# Recognition of a Nitrogenase-Associated Protein by a Minibinder

The target was a nitrogenase-associated protein from Oceanospirillaceae.

Target sequence: MTAVLHFYEKPGCINNTKQKRILRNCGVELEAHSLLTEQWQKEELRRFFHGRPVAEWFNPSAPAVKEKRIRPAECSADEALDAMLKDPLLIRRPLMKMGDWYSVGFEWERLQQALDIQPQAAEQVAVPQGVEACAHTAE

Starting binder sequence: QISEKLLQRFANRLFAALAENGIEFRVENGSLVFEDDKAEDAFYDLMEAIAEEYGYEDEDSYEAVYDRVVELAQ

Here is the predicted structure of the unmutated complex.
């Protein structure tokens, strides 16, 4: 039985596309979703960020962050989630879910362990420098 | 930052390349929806190839090009 990784991306983001290719080339069964059109429940969205400081939940390239309309270091968890429901560009990408496992960000070493990616498969893929960063988002 | 002139040229070139390469897509909710993963990969490969041809390395601007292609496709 192959578990499916749900991958929440911004359509048009080159890094999210490279991330999907890396995962698929390692044998991960992946279903892509648009983070921008997903109708999030606040409680479920929070699960993707479990164990991380609130400031790390944000896409630092989001227009609202760059223009200082949102200051991630000053947000409570509830304020961050409320803002993200109104402006999904604020959400750090990708969000990933497989069964009961939830995570945020393309952290390659953690992903290899969490997804049980075989070392031989991981050795055959090139992970470009900077692929973990969220790309700039045009409004 | 990509200039408006380069942005338009890049997007026009990429949009034309989709037709030339038989890449089928549609626009839904402000995004390109491709027939399968291979078509999607081909689109981004074309984007990178055109960027290399122009000597343009600012990947943050790729989303602006993508958005302009969405506009052209509507």
């Amino acid at each position: 039985m192959t578990a499916v990784l749900h991958f929440y991306e911004k359509p048009g983001c080159i890094n999210n596309t490279k991330q999907k290719r890396i995962l698929r080339n390692c044998g991960v069964e992946l279903e892509a979703h648009s983070l921008l059109t997903e109708q999030w429940q606040k409680e479920e969205l929070r699960r993707f960020f479990h164990g991380r400081p609130v400031a790390e939940w944000f896409n630092p390239s989001a227009p609202a962050v760059k223009e200082k309309r949102i200051r991630p270091a000053e947000c409570s968890a509830d304020e961050a989630l409320d803002a993200m429901l109104k402006d999904p560009l604020l959400i750090r990408r990708p969000l990933m879910k497989m069964g009961d496992w939830y995570s945020v960000g393309f952290e390659w070493e953690r992903l290899q362990q969490a997804l049980d990616i075989q070392p031989q498969a991981a050795e055959q893929v090139a992970v470009p420098q900077g692929v973990e960063a969220c790309a700039h988002t045009a409004e | 930052q990509i200039s408006e002139k380069l942005l338009q040229r890049f997007a026009n070139r990429l949009f034309a390349a989709l037709a030339e390469n038989g890449i089928e897509f549609r626009v839904e909710n402000g995004s390109l929806v491709f027939e399968d993963d291979k078509a999607e990969d081909a689109f981004y490969d074309l984007m990178e190839a055109i960027a290399e041809e122009y000597g343009y390395e600012d990947e943050d601007s790729y989303e602006a090009v993508y958005d302009r292609v969405v506009e052209l496709a509507q």

All structures and outcomes here were computed, and none was confirmed by experiment.

## Round 1: Y66L

The starting design served as the first template. Its Tyr66, in helix 3, rested against Pro11 and Gly12 in a target loop and was changed to leucine.

Modeling suggested that, upon this mutation, the binder lost much of its affinity, and the template was kept. The variant could not be placed reliably on the target. A flat aromatic ring can cover proline and exposed glycine backbone, which branched leucine probably did poorly.

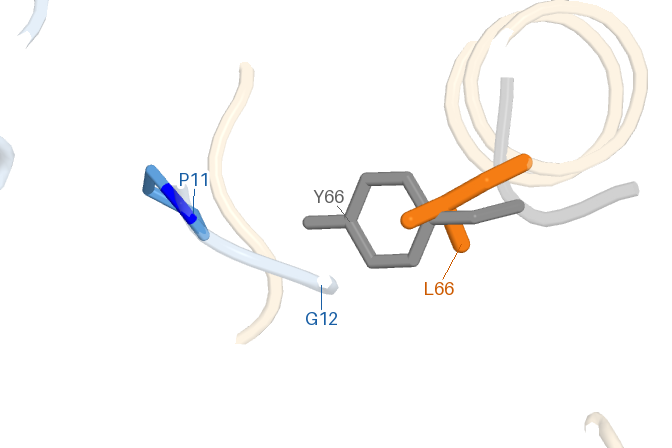
Y66L beside target Pro11 and Gly12, with the old side chain in gray, the new one in orange and target residues in blue. Only one of the repeated predictions is pictured each time, with dashes for its possible hydrogen bonds; the description keeps to bonds found in a majority of the models.

## Round 2: Y44F and E59S

Binder Tyr44, in helix 2, touched target Gly12, Ile14 and Thr17 and hydrogen-bonded to the Gly12 backbone. Binder Glu59, in helix 3, leaned on target Ile14.

The interaction made by the Y44F/E59S variant was predicted to keep about the strength of the template, which stayed in place. Phe44 preserved the packing without the hydrogen bond, while Ser59 made no lasting contact. Neither the hydroxyl nor the glutamate appeared essential.

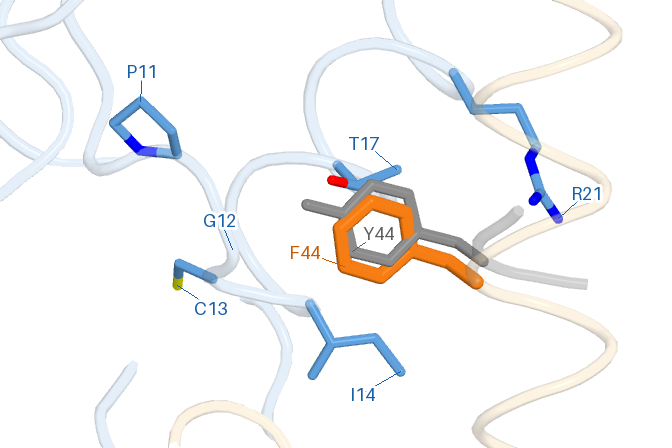
Y44F with target Pro11, Gly12, Cys13, Ile14, Thr17 and Arg21.

## Round 3: E20K and Y62M

Glu20, in the binder's helix 1, had no regular target partner, whereas Tyr62, in helix 3, lay against target Ile14.

The E20K/Y62M mutant was expected to bind much as the template did and was not adopted. Lys20 also stayed out of the interface, and Met62 maintained the contact with Ile14. A flexible nonpolar chain seemed an adequate partner for that isoleucine.

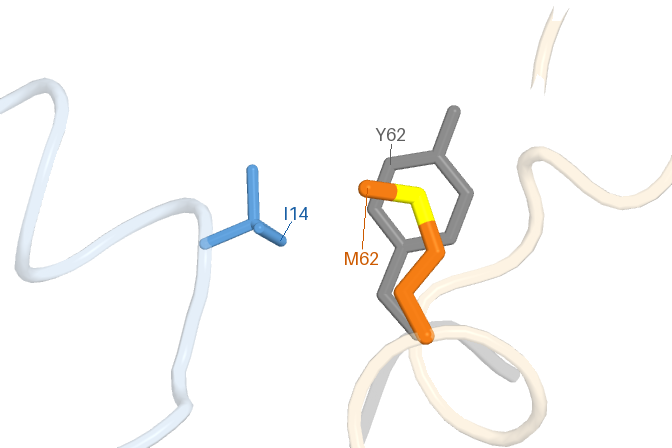
Y62M beside target Ile14.

## Round 4: D41Q and Y44L

Both mutations fell in binder helix 2. Asp41 engaged target Arg21 through packing, a salt bridge and a backbone hydrogen bond. Tyr44 covered target Gly12, Ile14 and Thr17 and hydrogen-bonded to Gly12.

For D41Q/Y44L, the computed verdict was binding far weaker than the template's, and the pair was discarded. No dependable complex emerged. Losing the charge opposite Arg21, reshaping position 44, or both could have been responsible.

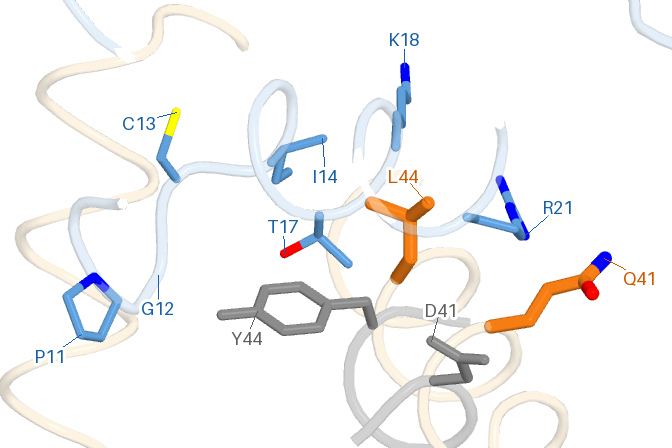
Y44L and D41Q with target Pro11, Gly12, Cys13, Ile14, Thr17, Lys18 and Arg21.

## Round 5: S31A and Y44F

Ser31, on the binder's second strand, touched target Pro11. Its change to alanine accompanied removal of the Tyr44 hydroxyl, which bonded to target Gly12.

Modeling suggested that, with S31A and Y44F, the binder roughly retained its affinity, so the template stood. Both new residues kept the old packing, and binder Glu63 gained a contact with Gly12. Both hydroxyls appeared dispensable.

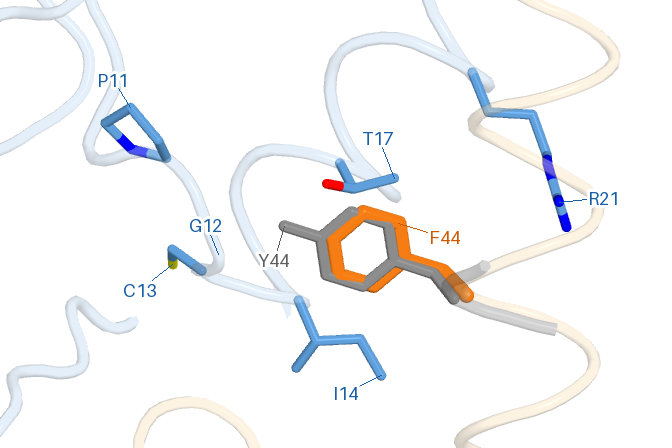
Y44F amid target Pro11, Gly12, Cys13, Ile14, Thr17 and Arg21.

## Round 6: E48R

Glu48, in binder helix 2, lay against target Ile14 and formed a salt bridge with target Lys18. Arginine reversed its charge.

The interaction made by the E48R variant was predicted to lose strength against the template, and the mutation was dropped. The binder's position became uncertain. A positive charge facing Lys18 had probably turned attraction into repulsion.

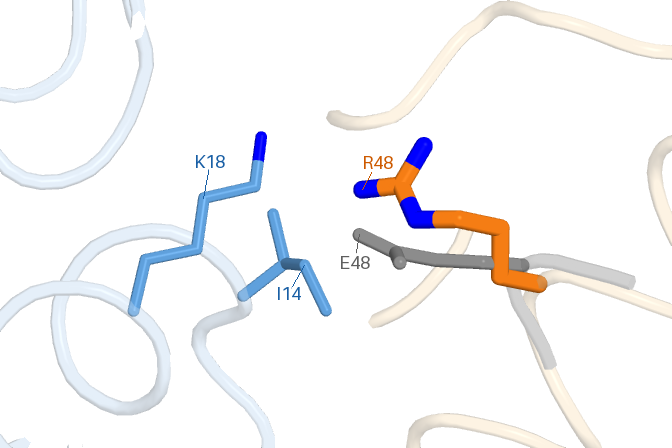
E48R with target Ile14 and Lys18.

## Round 7: Y62F and Y66M

Two tyrosines in binder helix 3 were replaced: Tyr62, which met target Ile14, and Tyr66, which covered target Pro11 and Gly12.

The Y62F/Y66M mutant was expected to bind far less avidly than the template and was set aside. Its binding mode could not be established. Since position 62 had tolerated methionine and Y66L alone had been damaging, loss of Tyr66 was the likelier cause.

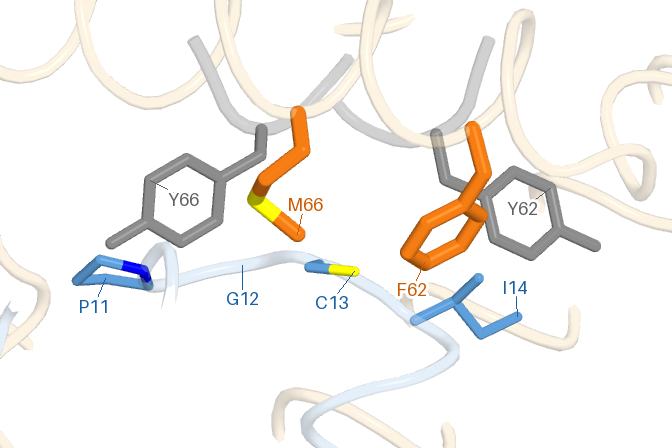
Y66M and Y62F with target Pro11, Gly12, Cys13 and Ile14.

## Round 8: D37P and D67Y

Asp37, in binder helix 2, rested against target Arg24 and formed a salt bridge with it. Asp67, in helix 3, had no consistent target contact.

For D37P/D67Y, the prediction was improved binding, and the variant became the template. Pro37 still touched Arg24, without the salt bridge, and Tyr67 hydrogen-bonded to the backbone of target Pro11. Binder Glu63 lost its contact with target Cys13. The new bond may have helped, as may proline's rigidity, but this round could not separate them.

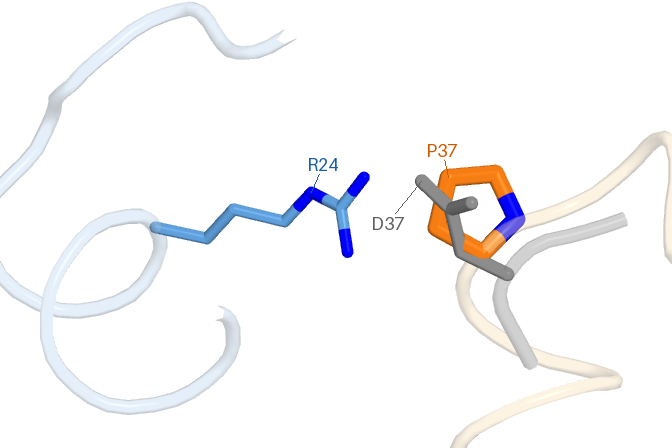
D37P beside target Arg24.

## Round 9: L18A

Leu18, in binder helix 1, had no persistent contact with the target and was shortened to alanine.

Modeling suggested that, upon L18A, the binder gained affinity, and the mutation joined the template. Ala18 made no regular contact either, so the interface offered no explanation. An adjustment within the binder's own fold was possible.

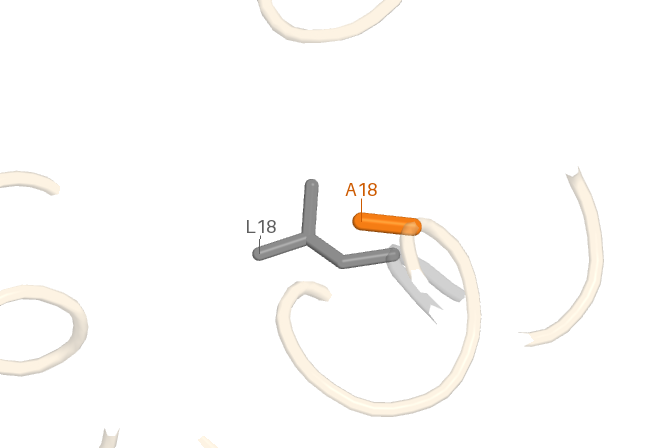
L18A, with no target residue close enough to be drawn.

## Round 10: Y67D

Binder Tyr67, which hydrogen-bonded to the backbone of target Pro11, was returned to the original aspartate.

The interaction made by the Y67D variant was predicted to be weaker than the template's, so tyrosine stayed. Asp67 found no stable partner, probably being too short to reach the loop. This reversal showed that Tyr67 contributed in its own right in the models.

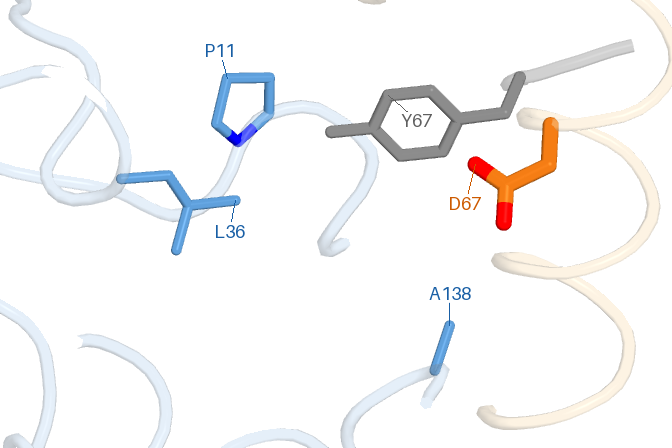
Y67D with target Pro11, Leu36 and Ala138.

## Round 11: Y67L

Binder Tyr67, the hydrogen-bond partner of target Pro11, was next exchanged for leucine.

The Y67L mutant was expected to bind less avidly than the template and was rejected. Leu67 made no sustained contact, and the binder shifted, bringing its Tyr44 against target Gly12. Nonpolar bulk alone seemed insufficient: the position apparently needed tyrosine's reach and hydroxyl.

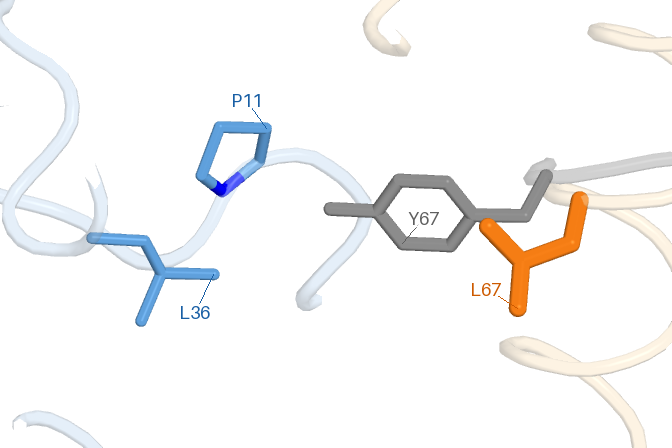
Y67L with target Pro11 and Leu36.

## Round 12: Y44N and Y62L

In this template, binder Tyr44 touched target Ile14 and Thr17 and hydrogen-bonded to the backbone of target Gly12. Binder Tyr62 also met Ile14.

For Y44N/Y62L, computed binding was essentially unchanged, and the template remained. Leu62 kept the Ile14 contact, but Asn44 touched only Thr17. Binder Asp41 lost its backbone hydrogen bond to target Arg21, and binder Glu48 parted from target Ile14 and Lys18. The contacts did not explain why these losses cost so little.

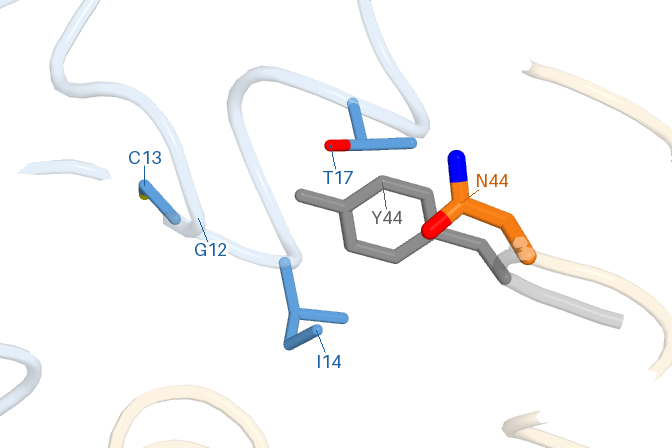
Y44N with target Gly12, Cys13, Ile14 and Thr17.

## Round 13: A64R

Ala64, in binder helix 3, had no regular partner on the target and was replaced by arginine.

Modeling suggested that, upon A64R, affinity rose, and this variant became the template. Arg64 itself formed no lasting contact, but binder Glu59 gained a hydrogen bond to target Asn15. The benefit may have been indirect, through a small adjustment of this acidic helix.

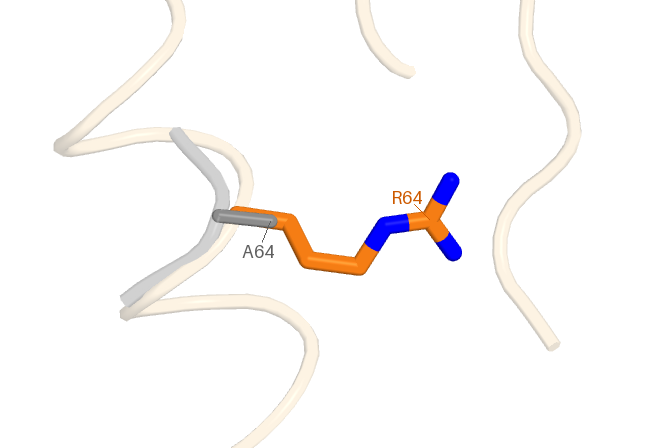
A64R, with no target residue within drawing range.

## Round 14: Y44S

Binder Tyr44, now resting on target Ile14 and Thr17, was cut down to serine.

The interaction made by the Y44S variant was predicted to lose strength, and the template was retained. Ser44 only grazed the two residues. Given that asparagine had been tolerated alongside Y62L, a ring was not strictly required, but serine was probably too small to fill the space.

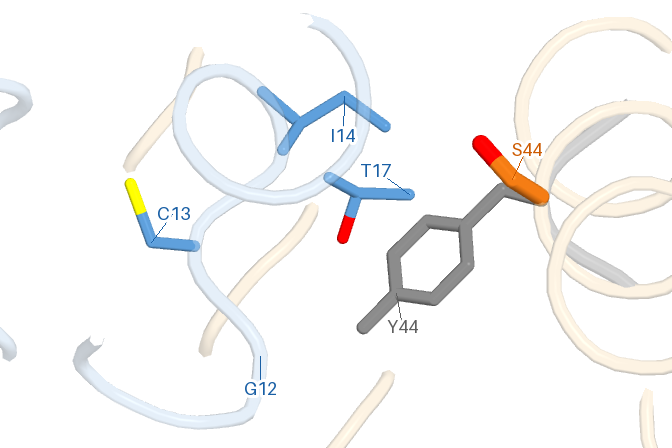
Y44S with target Gly12, Cys13, Ile14 and Thr17.

## Round 15: F10L and S31A

Phe10, in binder helix 1, made no consistent target contact, while binder Ser31 touched target Pro11.

The F10L/S31A mutant was expected to bind more avidly than the template and replaced it. Leu10 stayed out of the interface, Ala31 kept the Pro11 contact, and binder Tyr44 settled against target Gly12. A methyl group suits proline's nonpolar ring, but S31A had brought no gain when paired with Y44F, so neither mutation could take sole credit.

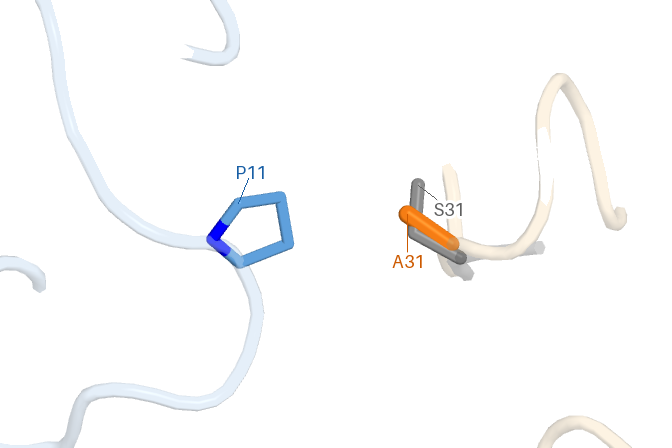
S31A beside target Pro11.

## Round 16: Y62M and Y66S

Binder Tyr62, against target Ile14, became methionine, and binder Tyr66, over target Pro11 and Gly12, became serine.

For Y62M/Y66S, the forecast was binding far weaker than the template's, and neither mutation was kept. The model gave no trustworthy arrangement of the two proteins. Because Y62M had been tolerated earlier, suspicion fell on serine, which could hardly cover the loop as Tyr66 had.

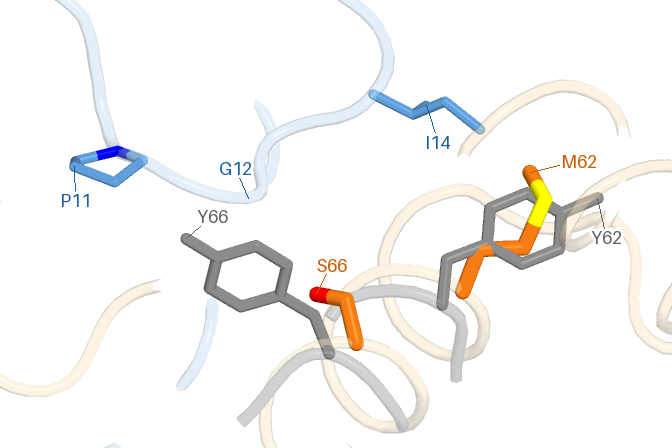
Y66S and Y62M with target Pro11, Gly12 and Ile14.

## Round 17: L6E and Y44F

Leu6, in binder helix 1, lacked a regular target contact. Binder Tyr44 again hydrogen-bonded to target Gly12 and lay across Gly12, Ile14 and Thr17.

Modeling suggested that, with L6E and Y44F, the binder gained affinity, and both entered the template. Phe44 kept the packing without the hydrogen bond, and Glu6 made no steady contact. Earlier pairs containing Y44F had been neutral, hinting at a role for L6E or the altered background, but the contacts left the gain unexplained.

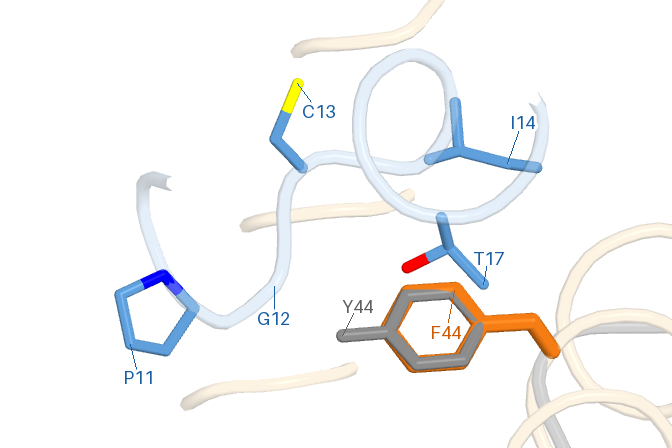
Y44F against target Pro11, Gly12, Cys13, Ile14 and Thr17.

## Round 18: P37Q

Binder Pro37, which leaned on target Arg24, was changed to glutamine.

The interaction made by the P37Q variant was predicted to be weaker than the template's, so proline stayed. Gln37 touched Arg24 and even hydrogen-bonded to it, but binder Glu40 lost contact with target Thr17, as did binder Glu63 with target Gly12. Proline's constraint on the backbone may have mattered more than a polar bond to the arginine.

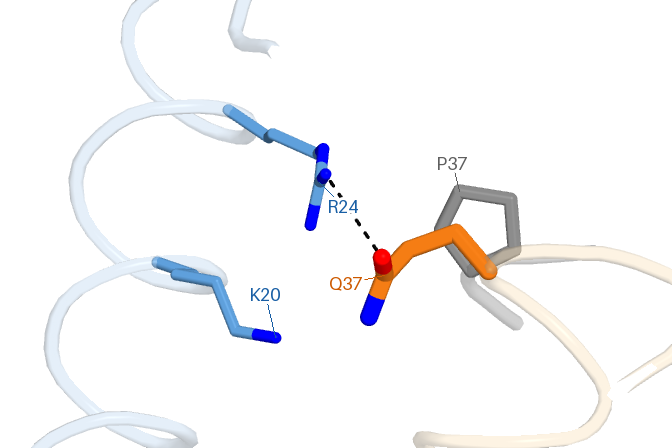
P37Q with target Lys20 and Arg24.

## Round 19: E40S and Y66L

Glu40, in binder helix 2, touched target Thr17 and formed a salt bridge with target Lys20, while lying near the like charge of target Glu9. Binder Tyr66 covered target Pro11 and Gly12.

The E40S/Y66L mutant was expected to bind far less avidly than the template and was discarded. It could not be positioned with confidence. Y66L alone had done similar damage, so the effect of E40S remained unknown.

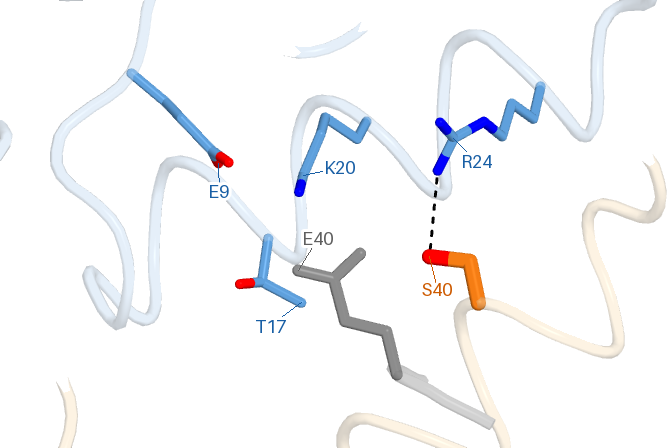
E40S with target Glu9, Thr17, Lys20 and Arg24.

## The final design and what the target favors

The best design was the template from round 17, carrying L6E, F10L, L18A, S31A, D37P, Y44F, A64R and D67Y. Its interface was modeled with confidence, and it was predicted to bind far better than the starting design.

Final binder sequence: QISEKELQRLANRLFAAAAENGIEFRVENGALVFEDPKAEDAFFDLMEAIAEEYGYEDEDSYERVYYRVVELAQ

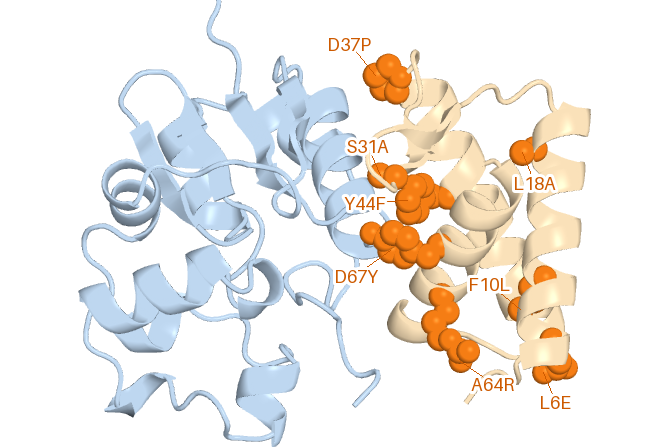
The whole final complex, with the target in pale blue, the binder in pale orange and side chains that differ from the start as orange spheres.

The predictions favored close coverage of the target's Pro11–Gly12 loop, above all by binder Tyr66. Tyrosine was also preferred at binder position 67, where it hydrogen-bonded to the Pro11 backbone, while a small alanine or serine sufficed at 31. Around target Ile14 there was more latitude: binder position 44 was well served by phenylalanine or tyrosine, and 62 accepted tyrosine, methionine or leucine.

Opposite the target's basic helix, the favored design kept acidic residues: Glu48 facing Lys18, Asp41 and Asp45 facing Arg21, and Glu40 facing Lys20. Binder Glu63 likewise paired with target Lys10 in the loop. Of these, only Glu48 was tested alone. Target Arg24 needed no salt bridge, and proline was preferred to glutamine opposite it at binder position 37. Ala18 and Arg64 in the binder helped without steady target contacts of their own.

The predictions argued against replacing binder Tyr66 with leucine, methionine or serine, putting aspartate or leucine at 67, shrinking 44 to serine, combining D41Q with Y44L, or placing a positive charge at 48.